Target, bacteriophage lambda head decoration protein D from Negativicutes: MSMHEVIENATSFDELLAGPEITPLTKNILLKKGTAYKRGMLITEQKTASTQTAAGGVADYVLKDDIDLTEAGEDTAGTVYVSGRFNREKIVLAEGDTVEAHEAELRLRNILFTSLK

Starting nanobody: QVQLQESGGGLVQAGGSLRLSCAASGRTSTIKDMGWFRQAPGKEREFVAAIKTSDGSTKYVDSVKGRFTISRDNSKNTVYLEMNSLKPEDTAVYYCGAHLNPGGISSNRLMYFYWGQGTQVTVSS

Predicted complex (target, then binder):
């Protein structure tokens, strides 16, 4: 893979991905039905089905794609970034939550944040 | 699954009034609150006002408090923004958005899942 292709895969039009310094690797996880999920949400992995990270919770991943499960009949797979460098301004937070509250724990997972200029 | 359509924009002199409408269709029972955002050229889309479908509670950005009123028609899936005492700085494209998550009104545009196409409001001095 050329350096040019890695850079294009490590940035995005919506500016969620902040650059190539950490490869944005993904996996699928089970998301809990009954709500909607936005690209850029922090996600807490749970044994049965994962949810958006709450304030005071532990963040594990960044959600890759929008998915509307508000009327889903069952918990449904969604794709998360398990590593990467992200613009903190594009992270989608639960009420009362902050990127700062999760930054140290996510750094241990190779999920790093920077600021848009 | 949800479609939103704004109407009611136009050209108005400073001090004038406009009423914007946002009609929701499709799976409207999933909507927890509906909000108005606006975007001036070269700027990001910013929060204006929102109304919670369950109890009618509202939230406004400070710059419009006392001038704008958001309301909802109980018999229709329609939300209104009554804009009074309009100023040239209110000039923008106004967008209606749908927020699907429980827990309260969001002023964060990134939490809104569905959007209308926008309606232009121009306030001349």
């Amino acid at each position: 893979m050329s350096m040019h292709e890695v850079i294009e895969n490590a940035t995005s039009f919506d500016e969620l991905l902040a650059g190539p310094e950490i490869t944005p690797l993904t996996k699928n996880i089970l998301l809990k039905k009954g709500t909607a999920y936005k690209r850029g949400m922090l996600i807490t992995e749970q044994k049965t089905a994962s949810t958006q990270t709450a304030a005071g919770g532990v963040a594990d991943y960044v959600l890759k794609d929008d998915i509307d499960l508000t009327e889903a009949g069952e918990d449904t797979a969604g794709t998360v970034y398990v590593s990467g460098r992200f613009n903190r301004e594009k992270i989608v937070l639960a009420e009362g939550d902050t990127v700062e509250a999760h930054e140290a724990e996510l750094r241990l997972r190779n999920i790093l944040f920077t600021s848009l200029k | 699954q949800v479609q939103l359509q704004e109407s009611g924009g136009g050209l108005v002199q400073a001090g004038g009034s406009l009423r914007l409408s946002c009609a929701a269709s499709g799976r409207t029972s999933t909507i927890k609150d509906m909000g108005w955002f606006r975007q001036a050229p070269g700027k990001e889309r910013e929060f204006v006002a929102a109304i919670k479908t369950s109890d009618g509670s509202t939230k406004y950005v400070d710059s419009v408090k006392g001038r704008f009123t958001i309301s909802r028609d109980n018999s229709k899936n329609t939300v209104y923004l009554e804009m009074n005492s309009l100023k040239p700085e209110d000039t923008a494209v106004y967008y209606c958005g749908a927020h699907l998550n429980p827990g309260g009104i969001s002023s964060n545009r990134l939490m809104y899942f569905y959007w209308g196409q926008g309606t232009q409001v121009t306030v001349s001095s």

The site was mostly loops, including the target's acidic stretch from Asp66 to Glu71, with strand residues Thr35, Ala36 and Met41 and helical Lys90 also contributing. The nanobody met it through CDR1 and CDR3. Numbering runs sequentially along each chain, following no antibody scheme. Every structure and binding outcome here was computed, and none was measured. Each trial was built on the template, the best design up to that point.

Trial 1 made two CDR3 swaps, L100F and Y114L. After these, the binder showed a large loss in predicted affinity. Leu100 had rested against the target's Ala36 and Thr70, and Tyr114 had hydrogen-bonded to its Asp68. The variant could not be placed reliably, so its contacts were unknown. Leucine cannot supply that hydrogen bond, and phenylalanine may have been too bulky, but the two effects could not be separated.

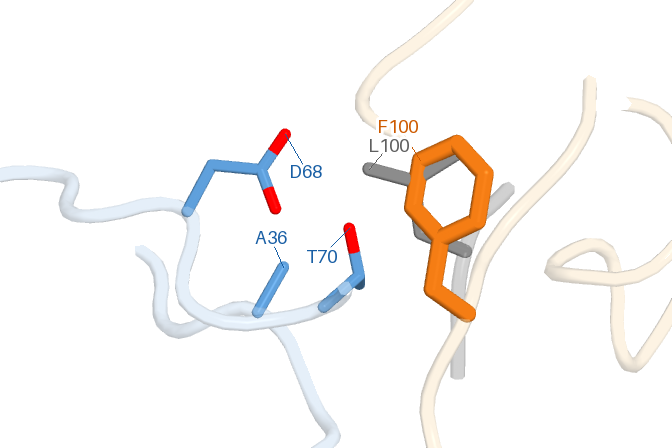
L100F near target Ala36, Asp68 and Thr70, with the old side chain gray, the new one orange and target residues blue. In every panel, a dashed line is a polar contact in that particular model; the description keeps to bonds found in a majority of the models.

Trial 2, N101D in CDR3, made predicted binding much weaker. Asn101 had hydrogen-bonded to the target's Thr35 and the backbone of its Ala36, and with aspartate no dependable pose emerged. Aspartate has nearly the same shape but trades the amide's hydrogen donor for a negative charge, which suggested that this spot needed a neutral donor.

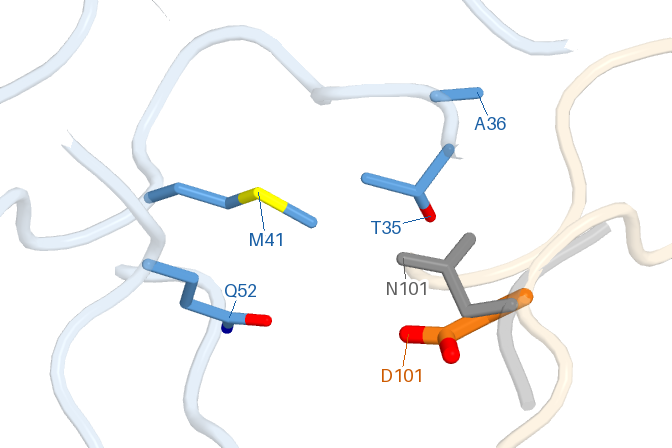
N101D with target Thr35, Ala36, Met41 and Gln52.

Trial 3 was L110F in CDR3. One would expect this variant to bind far more weakly than the template. Leu110 had lain against the target's Lys90 and Val92, whereas the variant's position was uncertain. Both side chains are hydrophobic, so the likely trouble was shape, with a rigid ring fitting poorly where leucine had sat.

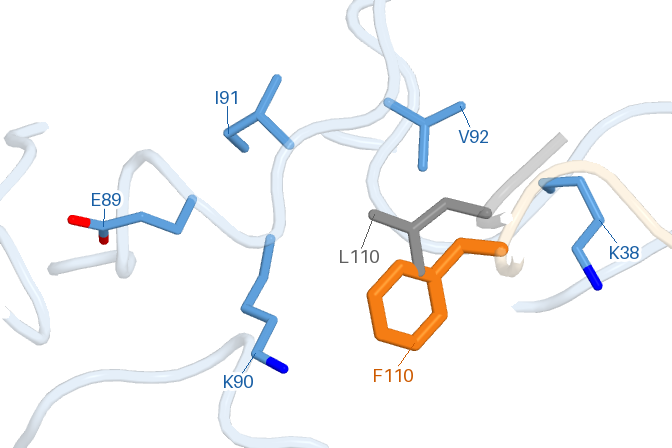
L110F with target Lys38, Glu89, Lys90, Ile91 and Val92.

Trial 4 combined L100K and Y112F in CDR3. Predicted binding dropped sharply, and no trustworthy pose remained. Lysine put a charge where Leu100 had touched the target's Ala36 and Thr70. Tyr112 had bonded to the target's Lys38 through its backbone, which phenylalanine shares, so lysine was the likelier cause, though it was not tested alone.

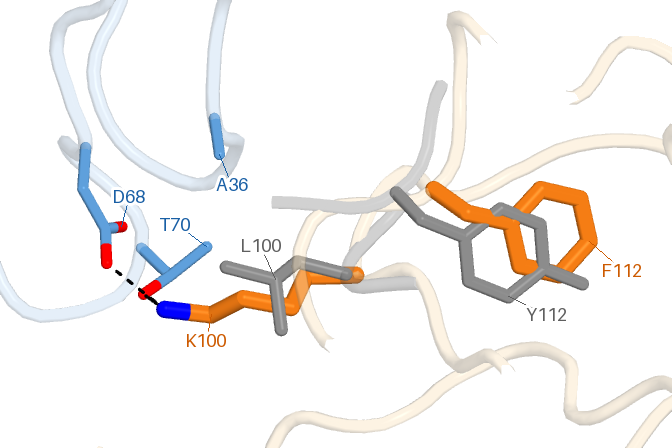
L100K and Y112F with target Ala36, Asp68 and Thr70.

Trial 5 paired R27S in CDR1 with Y112W in CDR3. According to the structural model, the pair increased binding. Arg27 had leaned on the target's Glu71 and formed a salt bridge with it, and Ser27 made a hydrogen bond there instead. Trp112 kept the backbone bond to the target's Lys38. The salt bridge thus appeared dispensable, although neither swap could be credited individually. Both entered the template.

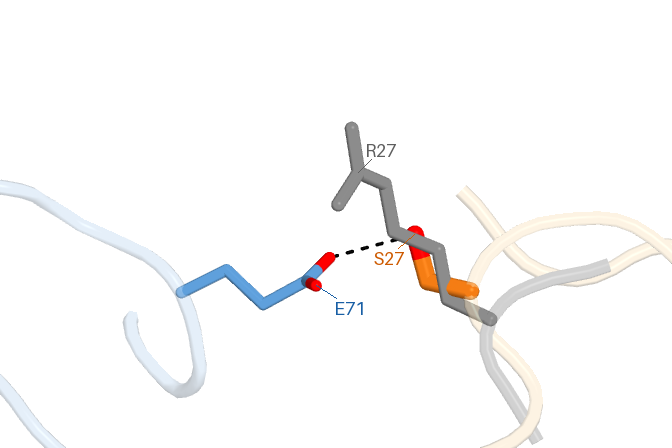
R27S with target Glu71.

Trial 6 introduced R109Y and L110I in CDR3. Predicted affinity fell far below the template's. Arg109 had sat near the like charge of the target's Lys90, which Tyr109 only grazed. Ile110 still met the target's Val92 but lost leucine's contact with Lys90, and the binder's Met111 came away from the target's Met41. Isoleucine branches closer to the backbone and may have disturbed this patch, outweighing any relief of charge repulsion.

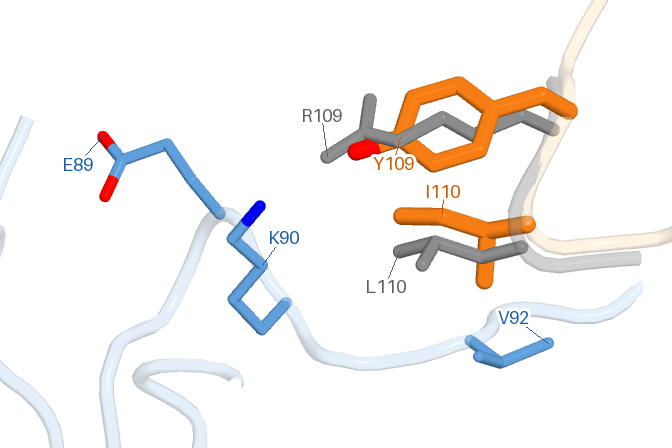
L110I and R109Y with target Glu89, Lys90 and Val92.

Trial 7, L100S with L110V, made modelled binding much weaker and left the pose unresolved. Both CDR3 leucines had been shortened, one facing the target's Ala36 and Thr70, the other its Lys90 and Val92. Small, polar serine and short, branched valine probably could not cover the same nonpolar surface, though either might have caused the loss.

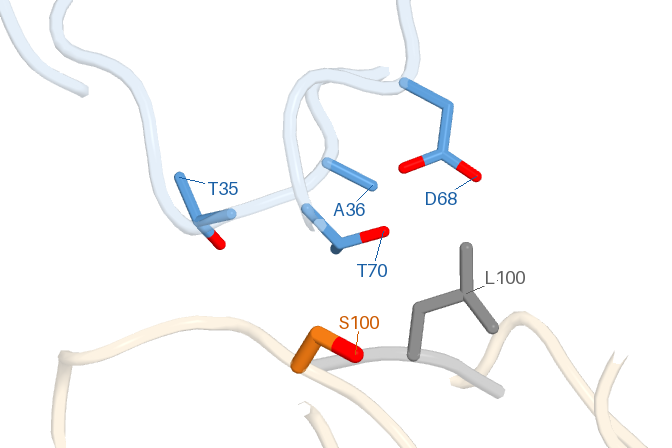
L100S with target Thr35, Ala36, Asp68 and Thr70.

Trial 8 joined L110F to Y114F in CDR3. The variant was expected to bind far more weakly, and it could not be positioned with confidence. In the template, Tyr114 both touched and hydrogen-bonded to the target's Asp68, and phenylalanine lacks the hydroxyl for that bond. However, L110F alone had already caused a large loss on the earlier template, so the hydroxyl's own worth stayed unknown.

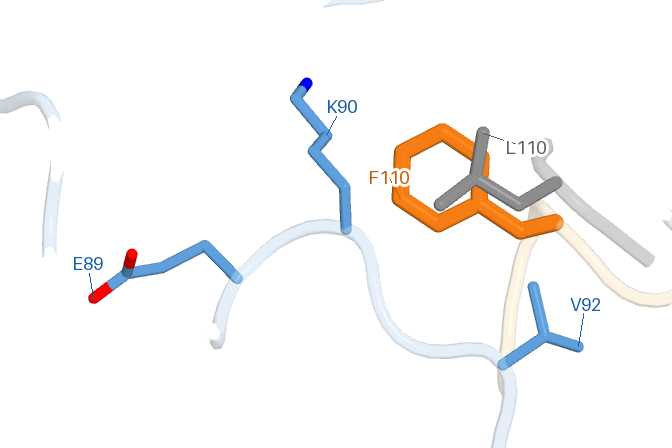
L110F with target Glu89, Lys90 and Val92.

Trial 9 made S27T in CDR1 and F113D in CDR3. Computed binding dropped steeply, with no reliable pose. Ser27 had bonded to the target's Glu71, and threonine at least retains a hydroxyl. Phe113 had nestled among the target's Ala36, Lys38, Asp66, Ile67 and Asp68. Removing that ring and placing a negative charge beside the target's aspartates seemed the more probable cause.

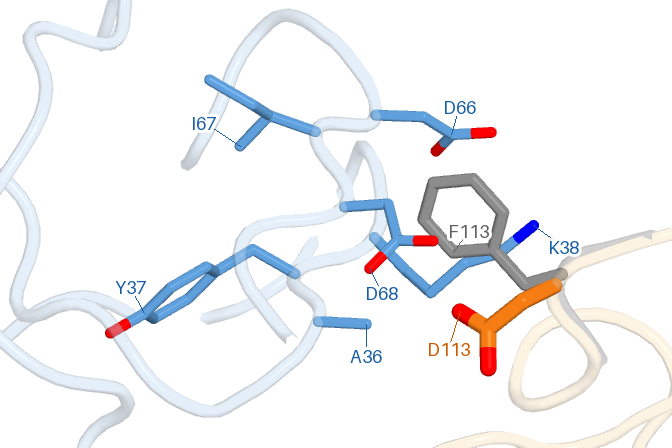
F113D, with the variant laid onto the earlier design's pose, among target Ala36, Tyr37, Lys38, Asp66, Ile67 and Asp68.

Trial 10 was S27L in CDR1. In the model, it decreased binding. Ser27's hydrogen bond to the target's Glu71 disappeared, and Leu27 found no lasting contact. A salt bridge between the binder's framework Glu44 and the target's Lys90 was also lost. A nonpolar side chain has little to offer a carboxylate, so this position appeared to prefer a hydrogen donor.

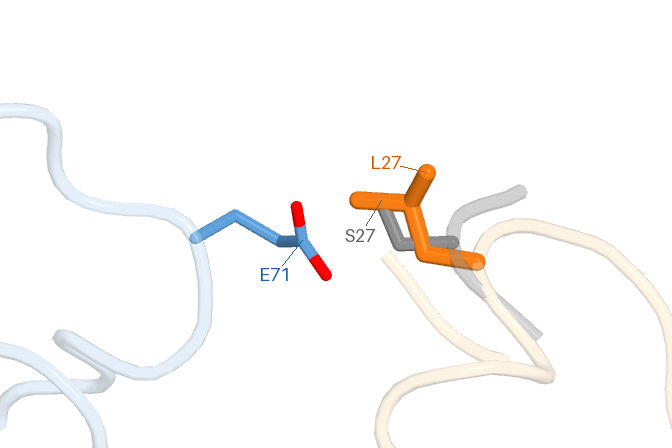
S27L with target Glu71.

Trial 11 brought P102D and S107T into CDR3. The binder showed a gain in predicted affinity over the template. Neither position touched the target consistently before or after, so the contacts did not explain the result. An effect on loop shape was possible. Both swaps were carried forward.

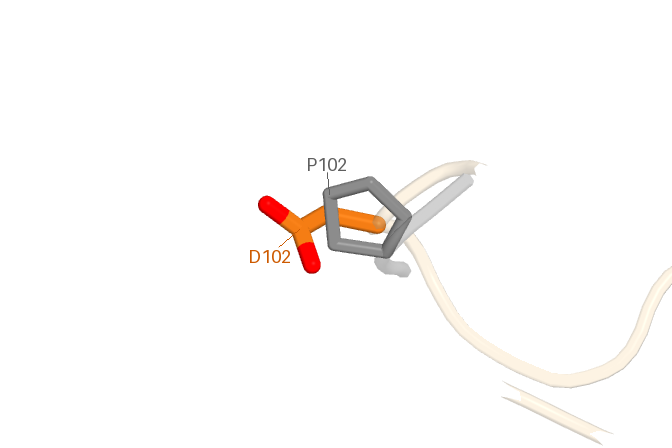
P102D, with no target residue close enough to be drawn.

Trial 12, G104P in CDR3, made predicted binding stronger. Gly104 had made no stable contact, whereas Pro104 settled against the target's Glu95. The gain plausibly came from giving this position a side chain that reached the target, perhaps helped by a stiffer loop. Pro104 joined the template.

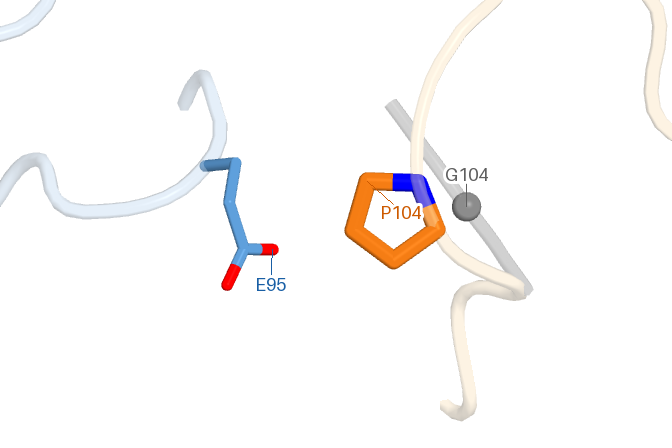
G104P with target Glu95.

Trial 13 combined S27N in CDR1 with F113W in CDR3. One would expect much weaker binding from this variant. Asn27 kept the hydrogen bond to the target's Glu71, and Trp113 touched the same target residues as phenylalanine had. Its binder neighbours suffered, however: Trp112 lost its backbone bond to the target's Lys38, and Tyr114 lost its hold on the target's Asp68. A new salt bridge from the binder's Lys59 to the target's Glu95 did not compensate. The larger ring may have displaced the loop, though it was not tested alone.

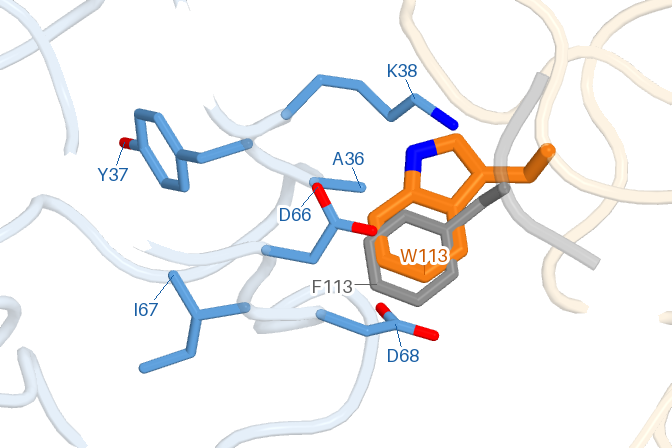
F113W with target Ala36, Tyr37, Lys38, Asp66, Ile67 and Asp68.

Trial 14 was R109F in CDR3. Predicted binding stayed about level. The swap removed the positive charge near the target's Lys90, but Phe109 made no persistent contact. The repulsion therefore seemed to cost little, and isoleucine became the stronger suspect in trial 6. The template kept Arg109.

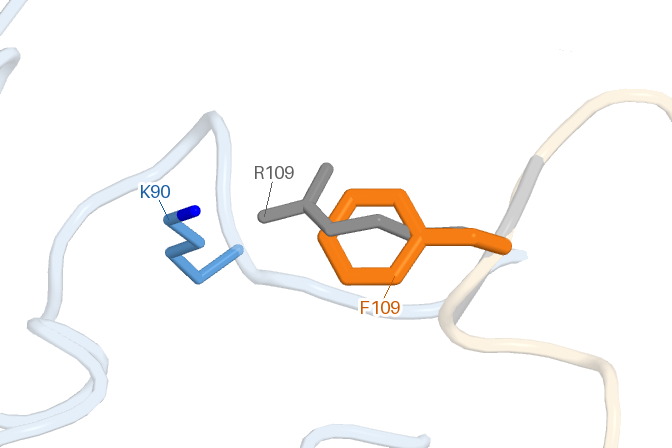
R109F with target Lys90.

Trial 15 paired T30S in CDR1 with P104Q in CDR3. According to the model, binding was essentially unaffected. Thr30 had touched the target's Thr70 and Glu71, while Ser30 touched only Thr70 and hydrogen-bonded to it. Gln104 kept the contact with the target's Glu95 and added a backbone hydrogen bond, and the binder's Ser29 gained a bond to the target's Glu71. The extra bonds brought no net benefit, perhaps because polar groups must give up water to form them. Neither swap was kept.

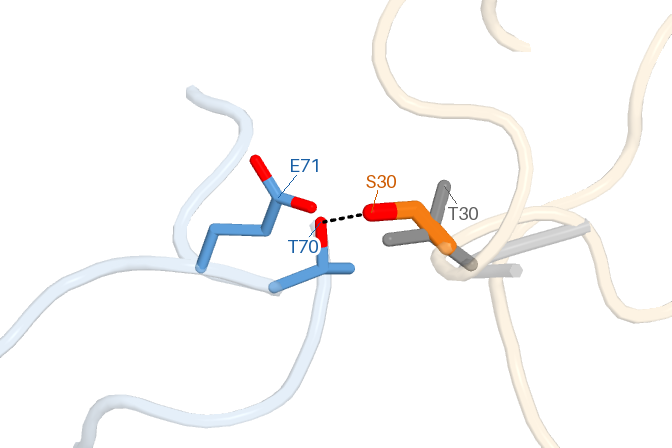
T30S with target Thr70 and Glu71.

The best design came from trial 12 and carried R27S, P102D, G104P, S107T and Y112W. It had a confidently modelled interface and was predicted to bind far better than the starting nanobody.

Final nanobody: QVQLQESGGGLVQAGGSLRLSCAASGSTSTIKDMGWFRQAPGKEREFVAAIKTSDGSTKYVDSVKGRFTISRDNSKNTVYLEMNSLKPEDTAVYYCGAHLNDGPISTNRLMWFYWGQGTQVTVSS

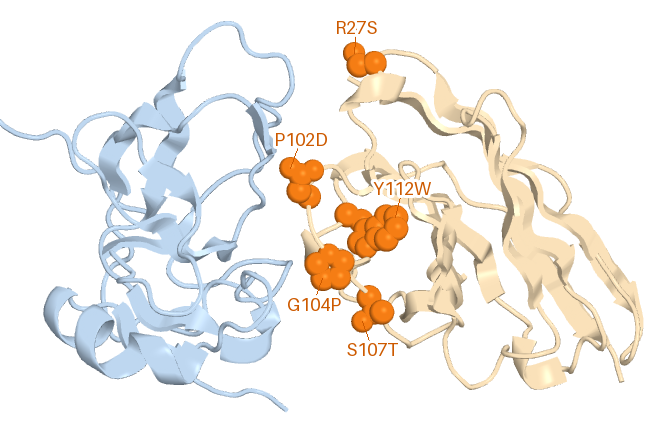
The whole final complex, with the target pale blue, the binder pale orange and side chains that differ from the start as orange spheres.

Against this target, the predictions favored keeping the core of CDR3 intact. That meant Leu100 against the target's Ala36 and Thr70, a neutral Asn101 bonding to its Thr35 and Ala36, and Leu110 and Met111 covering its Lys90, Val92 and Met41. It also meant Phe113 between the target's Lys38 and its Asp66 to Asp68 stretch, flanked by Trp112's backbone bond to Lys38 and Tyr114's bond to Asp68. At the edges, they favored a hydrogen donor such as Ser27 facing the target's Glu71, and a side chain at binder position 104 reaching its Glu95. Asp102 and Thr107 helped as a pair without steady contact, while binder position 109 tolerated either arginine or phenylalanine.

The clearest swaps to avoid were aspartate at binder position 101, phenylalanine at 110 and leucine at 27. Every variant that altered Leu100, Phe113 or Tyr114 was also predicted to bind far worse, though always alongside a second swap.